The target is a bacterial PIN domain-containing protein.

Target sequence: MITVCDTGPIVAYLNRNDPYHDWATAVMKQLRPPLLTCEAVLTEAVYFLRDDALDIDPLFLMLERAALLIDFDMSAHWPRMHTLMRRYPSMDLADASIVVISDVHARSQVLTLDVNDFSTYRRNDRRVIPFISPAARQARERRRRPATRRGQRRSRVRLR

Starting minibinder: MSELEEVKKLMKELEEELKDSNDPSLTRIAKRILTAVEKLLEEGDTPDEYGFMNFNYEDLASMLEFAIEVLEEKKEEEKEEEKQ

Backbone model:
Amino acid sequence: MITVCDTGPIVAYLNRNDPYHDWATAVMKQLRPPLLTCEAVLTEAVYFLRDDALDIDPLFLMLERAALLIDFDMSAHWPRMHTLMRRYPSMDLADASIVVISDVHARSQVLTLDVNDFSTYRRNDRRVIPFISPAARQARERRRRPATRRGQRRSRVRLR
Amino acid sequence: MSELEEVKKLMKELEEELKDSNDPSLTRIAKRILTAVEKLLEEGDTPDEYGFMNFNYEDLASMLEFAIEVLEEKKEEEKEEEKQ
């Protein structure tokens, strides 16, 4: 199982004061390296780390040790990214890159804090994108969305 | 075979794959992975301040297998293009 890593988990891992720091630390220990990512995600991660006055050197240590791997060529994929961003007007370059990487790797999952976004996005002709997020984020997203009752009365899934 | 011996076997396999790799980007990725594994083996179990980047031999094998797979997939694509 290949994991494609979004900005949120990286920042949570590298910021001890992040509300999701303990979750990010635990989940990254369970996942097999390398975690795949892209330049747009790293650009965002550097921005958030510096905005909080944190050192960026640990991010580059993750790259040096192949915990993270930049495995995306935007010059090869920008036409598909453009199509995705027109379909999903709130999608930014980092999101579009992550979705395209998830298309390239059929047995992949996305590591993210953005439950609403990745529960909405579709890859390869409307296929669901498998993703991992904290239980607290999933519980908040479930409360925001109206429950659909048809067919679910018999096979209810409980998230905590 | 020990877990270390398996990692060393995968390193040799990756080195062989690199000898005839023609894609500059994938070659660079695979070489960075090989260098990272070599450095991690030399450092041993030295904890860093983040603690969870202390990779075991299964993690090192996972990195090497990923690099081998992407190089092999690219070579298969090149063979298909040559047949057309």

The structures and binding effects described here, however plausible, were computed and not measured.

## Step 1

Binding with Met53Lys, Phe55Tyr and Glu58Arg was predicted to hold against the reference, the best design so far, which remained the starting sequence. In the binder's loop, Lys53 gave up methionine's packing on target Leu61 and Met62, while Tyr55 kept target Pro33 and Ala67. On helix 3, Arg58 lost the salt bridge to target Arg32. New packing by binder Asp48 and Tyr50 on target Leu61 may have compensated.

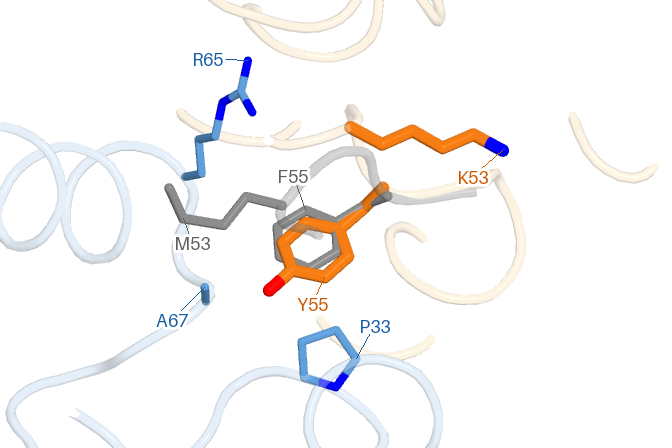
Met53Lys and Phe55Tyr near target Pro33, Arg65 and Ala67, with old side chains gray, new ones orange and target residues blue. Each close-up shows one of several predicted models, with close polar atoms joined by dashes; the text follows the consensus of the predictions, so the two can differ.

## Step 2

Leu40Gln and Met63Gln were neutral for predicted binding and were not kept. Gln40, on helix 2, added a hydrogen bond to the target's Arg65 backbone. Gln63, on helix 3, preserved packing on target Pro33 and Ala66 and added backbone hydrogen bonds, but binder Phe55 lost its contacts, perhaps offsetting them.

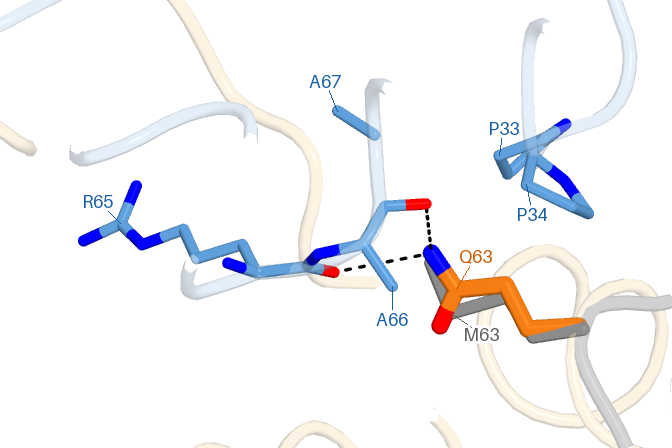
Met63Gln beside target Pro33, Pro34, Arg65, Ala66 and Ala67.

## Step 3

The Phe52Tyr, Ser62Thr and Met63Val edits seemed to hurt badly in the model and were dropped. Loop residue 52 kept target Met28 but lost Tyr13, possibly because a hydroxyl fitted poorly there. On helix 3, Thr62 lost serine's hydrogen bond to the target's Pro33 backbone, and the shorter Val63 no longer reached target Ala66.

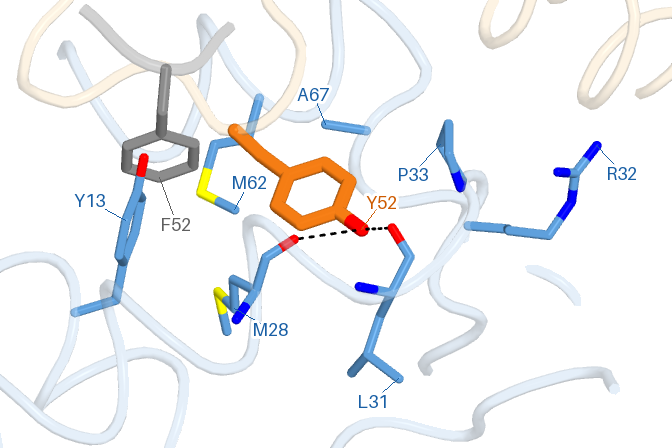
Phe52Tyr near target Tyr13, Met28 and Met62.

## Step 4

Binding with Asp59Asn and Met63Tyr was predicted to worsen sharply, so the reference stood. Uncharged Asn59, on helix 3, lost the salt bridge to target Arg32, and Tyr63 touched only target Pro33. The binder shifted, its Met53 leaving target Leu61 and Met62, which suggested that the ring was hard to accommodate.

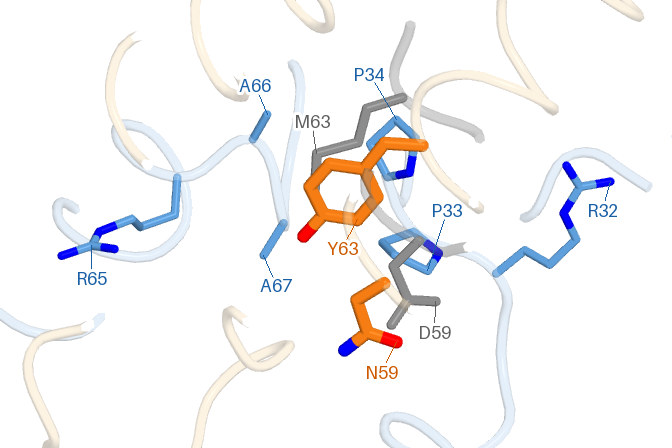
Met63Tyr and Asp59Asn near target Arg32, Pro33 and Ala66.

## Step 5

Asp59Phe, Ser62Trp and Phe66Ile were strongly unfavorable for predicted binding and were discarded. The complex could not be placed reliably, so the new contacts were unknown. Large rings had replaced small polar groups facing target Arg32 and Pro33, and helix 3 had lost the ring lying on target Ile2, Pro34, Leu36 and Leu69.

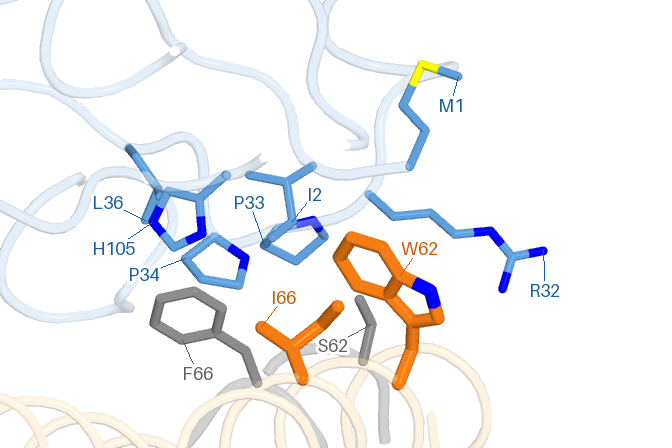
Phe66Ile and Ser62Trp with target Ile2, Arg32, Pro33, Pro34 and Leu36.

## Step 6

The Phe55Leu and Met63Ile edits seemed to do nothing to modelled binding and were not kept. Leu55 retained target Ala67 but lost Pro33. Ile63 preserved methionine's contacts and added target Pro34, suggesting that a medium aliphatic side chain suited this spot.

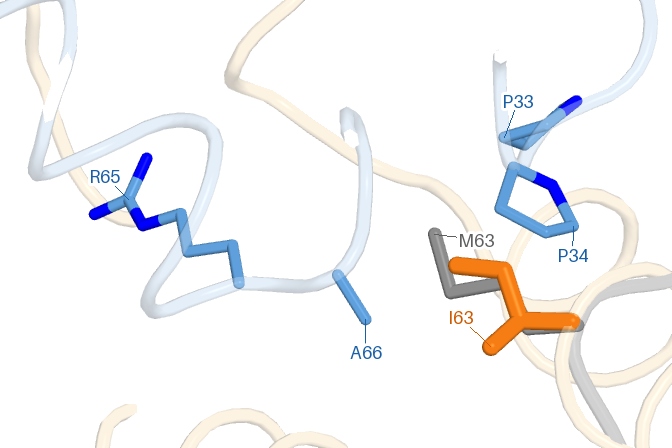
Met63Ile against target Pro33, Pro34, Arg65 and Ala66.

## Step 7

Binding with Ile29Trp and Asp59Val worsened greatly in the prediction, and both were dropped. On helix 2, the bulky Trp29 traded target Leu69 and Asp71 for Ile2 and Leu36, while Val59 lost target Arg32 and Pro33. The binder moved, and its Met53 again left target Leu61 and Met62.

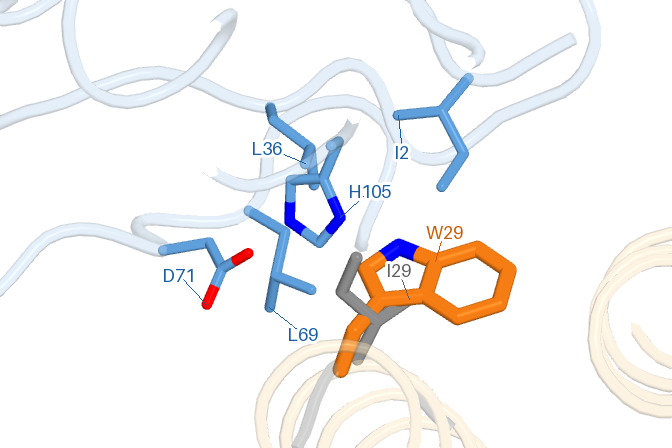
Ile29Trp among target Ile2, Leu36, Leu69, Asp71 and His105.

## Step 8

Ser25His and Arg32Thr were favorable for predicted binding, and this design became the reference. Neither helix 2 position had made steady contact before. His25 hydrogen-bonded to target Asp71 and packed along Asp71, Phe72 and Asp73, while Thr32 settled on target Leu69. Histidine's longer polar side chain plausibly suited this acidic loop, though neither edit was tested alone.

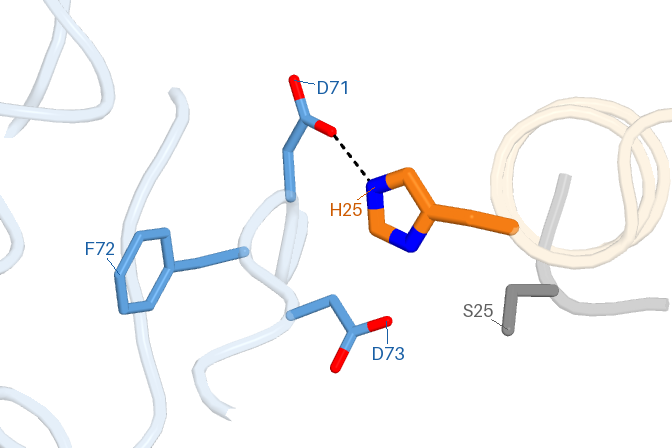
Ser25His beside target Asp71, Phe72 and Asp73.

## Step 9

The Glu15Lys, Leu40Gln and Phe66Tyr edits seemed to make no difference to computed binding, leaving the reference unchanged. Position 15, on helix 1, stayed clear of the target. Gln40 hydrogen-bonded to target Arg65, and Tyr66 kept the ring's packing while hydrogen-bonding to target Asp71 and His105. Losing binder Asp48's salt bridge to target Arg65 may have cancelled these gains.

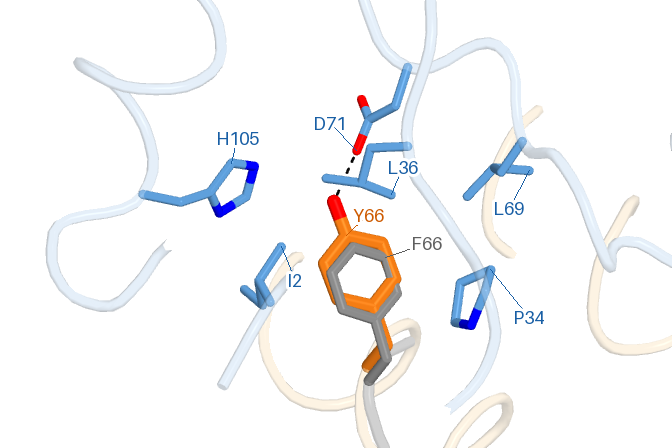
Phe66Tyr with target Ile2, Pro34, Leu36, Leu69, Asp71 and His105.

## Step 10

Binding with Ile29Val, Phe55Met and Glu58Trp was predicted to hold, and the reference stayed. The smaller Val29 kept target Asp71 but lost Leu69, and Met55 still covered target Pro33 and Ala67. Trp58, like the glutamate in this reference, only grazed target Arg32, which probably explained its tolerance.

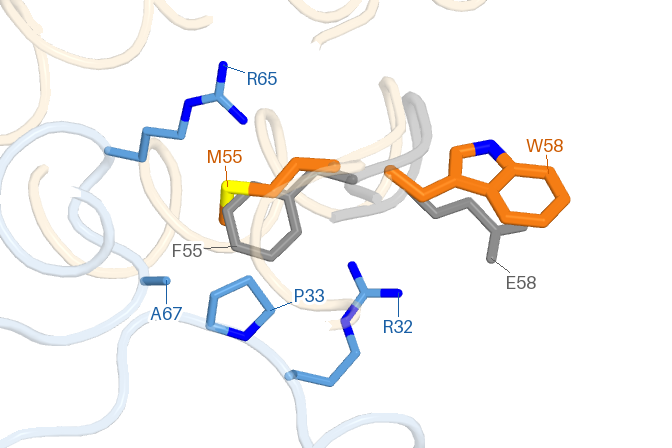
Phe55Met and Glu58Trp near target Arg32, Pro33, Arg65 and Ala67.

## Step 11

Leu40Gln, Phe66Tyr and Val70Arg were favorable for modelled binding and were carried forward as the new reference. Gln40 made no steady contact, and Tyr66 again added a hydrogen bond to target Asp71. On helix 3, Val70 had only brushed target His105, whereas Arg70 formed a salt bridge with that same aspartate. Comparison with step 9 pointed to the arginine, although that design also carried Glu15Lys.

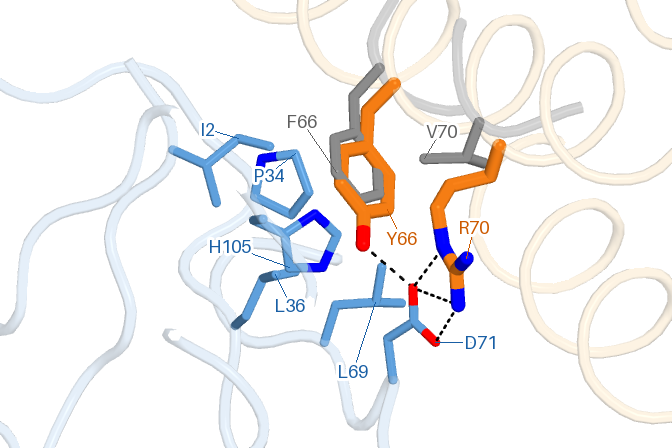
Phe66Tyr and Val70Arg near target Leu69, Asp71 and His105.

## Step 12

The Arg28Lys, Met53Leu and Tyr66Gln edits seemed to hurt predicted binding and were dropped. Position 28, on helix 2, remained out of contact, and Leu53 kept target Leu61 and Met62 but lost packing on Arg65 and Ala67. Gln66 touched only target Pro34, uncovering a largely hydrophobic patch, the likeliest cost. The salt bridges to target Arg32 also disappeared.

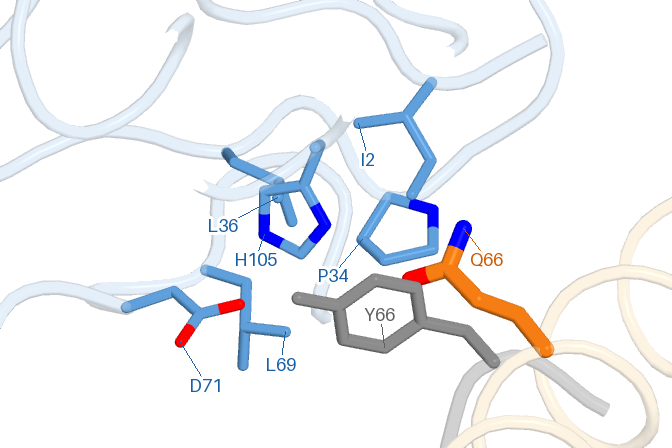
Tyr66Gln with target Ile2, Pro34, Leu36, Leu69, Asp71 and His105.

## Step 13

Binding with His25Tyr and Asp48Val held in the prediction, and neither was adopted. Tyr25 preserved the hydrogen bond to target Asp71 and added one to the target's Phe72 backbone. In the loop, Val48 lost the hydrogen bond to target Tyr13. Binder Asp59's salt bridge also went, without evident net cost.

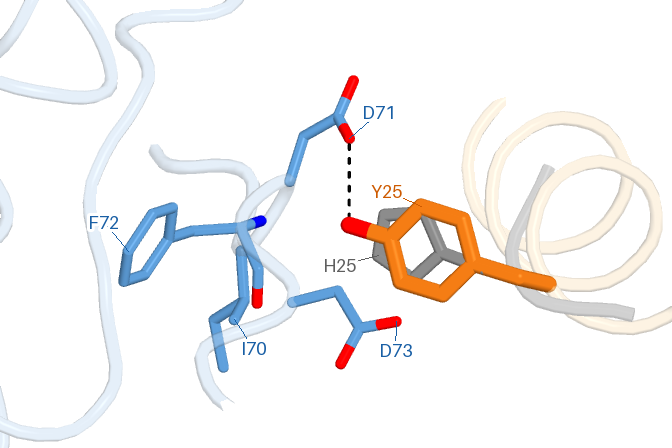
His25Tyr beside target Ile70, Asp71, Phe72 and Asp73.

## Step 14

Tyr66Lys and Arg70Met were strongly unfavorable for computed binding and were discarded. Lys66 abandoned the hydrophobic patch, only skimming target Met1 and Pro33, and Met70 made no steady contact. Helix 3 thus lost both its aromatic packing and its hold on target Asp71, and either loss could have mattered.

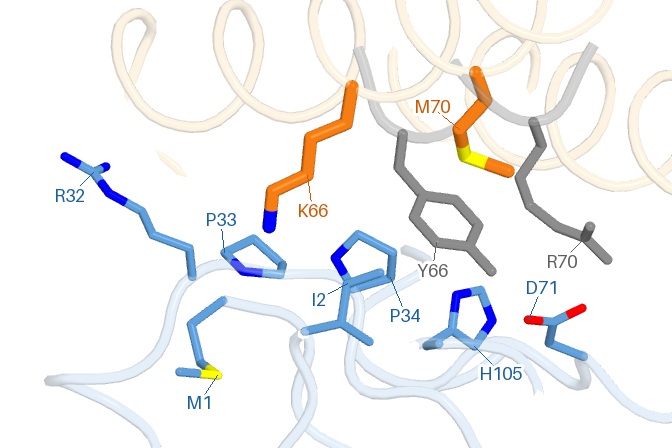
Tyr66Lys and Arg70Met near target Ile2, Pro34, Asp71 and His105.

## Step 15

The Ile29Arg and Met63Trp edits seemed to hurt severely in the model, so the reference stood. No reliable binding arrangement emerged to explain why. Charge beside target Leu69 or excess bulk against target Pro33, Pro34 and Ala66 might have been responsible.

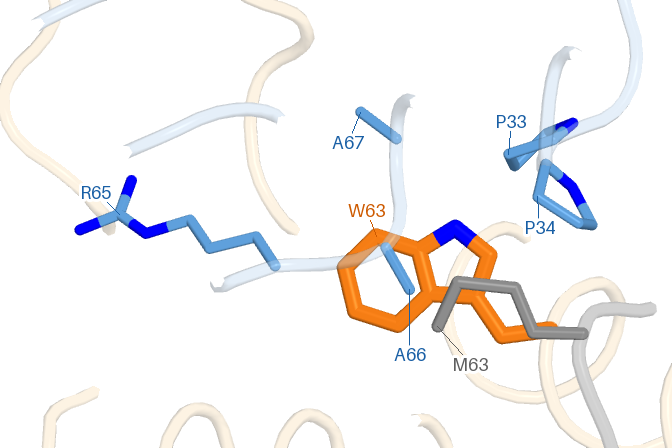
Met63Trp with target Pro33, Pro34, Arg65, Ala66 and Ala67.

## Step 16

Binding with Asp48Glu and Met63Tyr was predicted to worsen markedly, and both were dropped. Glu48 lost target Tyr13, a loss tolerated in step 13, so suspicion fell on Tyr63. It kept methionine's packing and hydrogen-bonded to the target's Ala66 and Ala67 backbone, but binder Met53, Phe55 and Asp59 all lost contacts. The ring may have pushed its neighbors away.

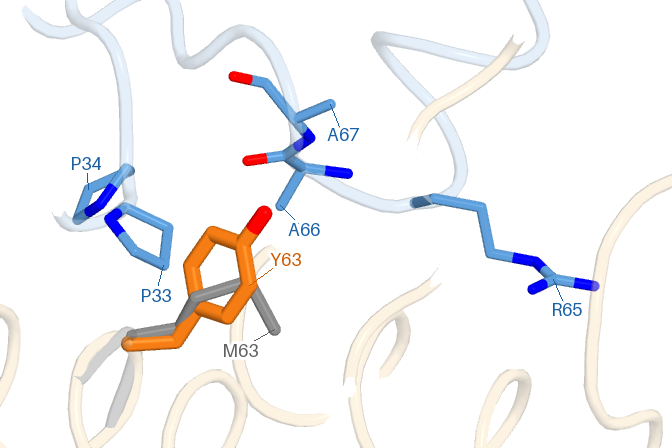
Met63Tyr against target Pro33, Pro34, Arg65, Ala66 and Ala67.

## Step 17

Tyr50Leu and Arg70His were unfavorable for predicted binding and were not kept. In the loop, Leu50 exchanged tyrosine's broad packing on target Tyr13, Arg16, His21 and Thr25 for Pro58 alone. The shorter, mostly uncharged His70 rested on target His105 and lost the salt bridge to Asp71.

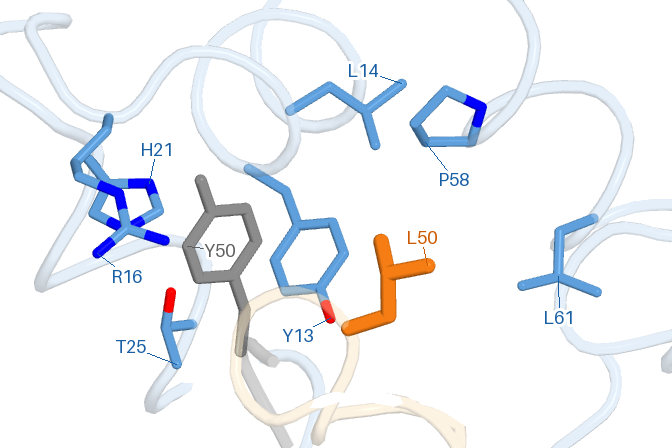
Tyr50Leu near target Tyr13, Arg16, His21, Thr25 and Pro58.

## What the predictions favor

The best design came from step 11 and carried Ser25His, Arg32Thr, Leu40Gln, Phe66Tyr and Val70Arg. It was predicted to bind far better than the start, with a confidently modelled interface.

Final sequence: MSELEEVKKLMKELEEELKDSNDPHLTRIAKTILTAVEKQLEEGDTPDEYGFMNFNYEDLASMLEYAIERLEEKKEEEKEEEKQ

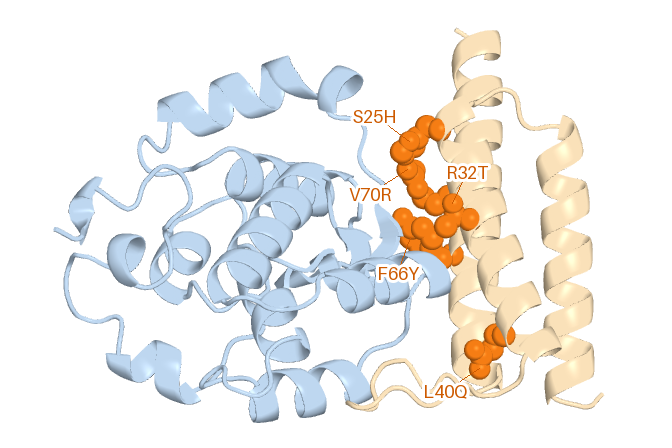
The final complex, with the target pale blue, the binder pale orange and side chains that differ from the start as orange spheres.

The predictions favored surrounding target Asp71 with hydrogen-bond donors and positive charge: histidine or tyrosine at binder position 25, tyrosine at 66 and arginine at 70. Position 66 also appeared to need an aromatic ring to cover target Ile2, Pro34, Leu36 and Leu69, with a modest aliphatic residue nearby at 29.

Along target Arg32 to Pro34, the favored binder residues were Asp59, Ser62 and a medium side chain at 63, whether methionine, glutamine or isoleucine. In the binder's loop, the best design retained Tyr50 and Phe52 against target Tyr13, and Met53 across target Leu61 and Met62. Binder positions 40, 53, 55 and 58 tolerated some variety.

Because edits came in groups, the warnings remained inferences. The predictions argued against large rings at binder positions 62 and 63, tryptophan or arginine at 29, replacing Asp59 or Arg70, and removing the ring at 50 or 66.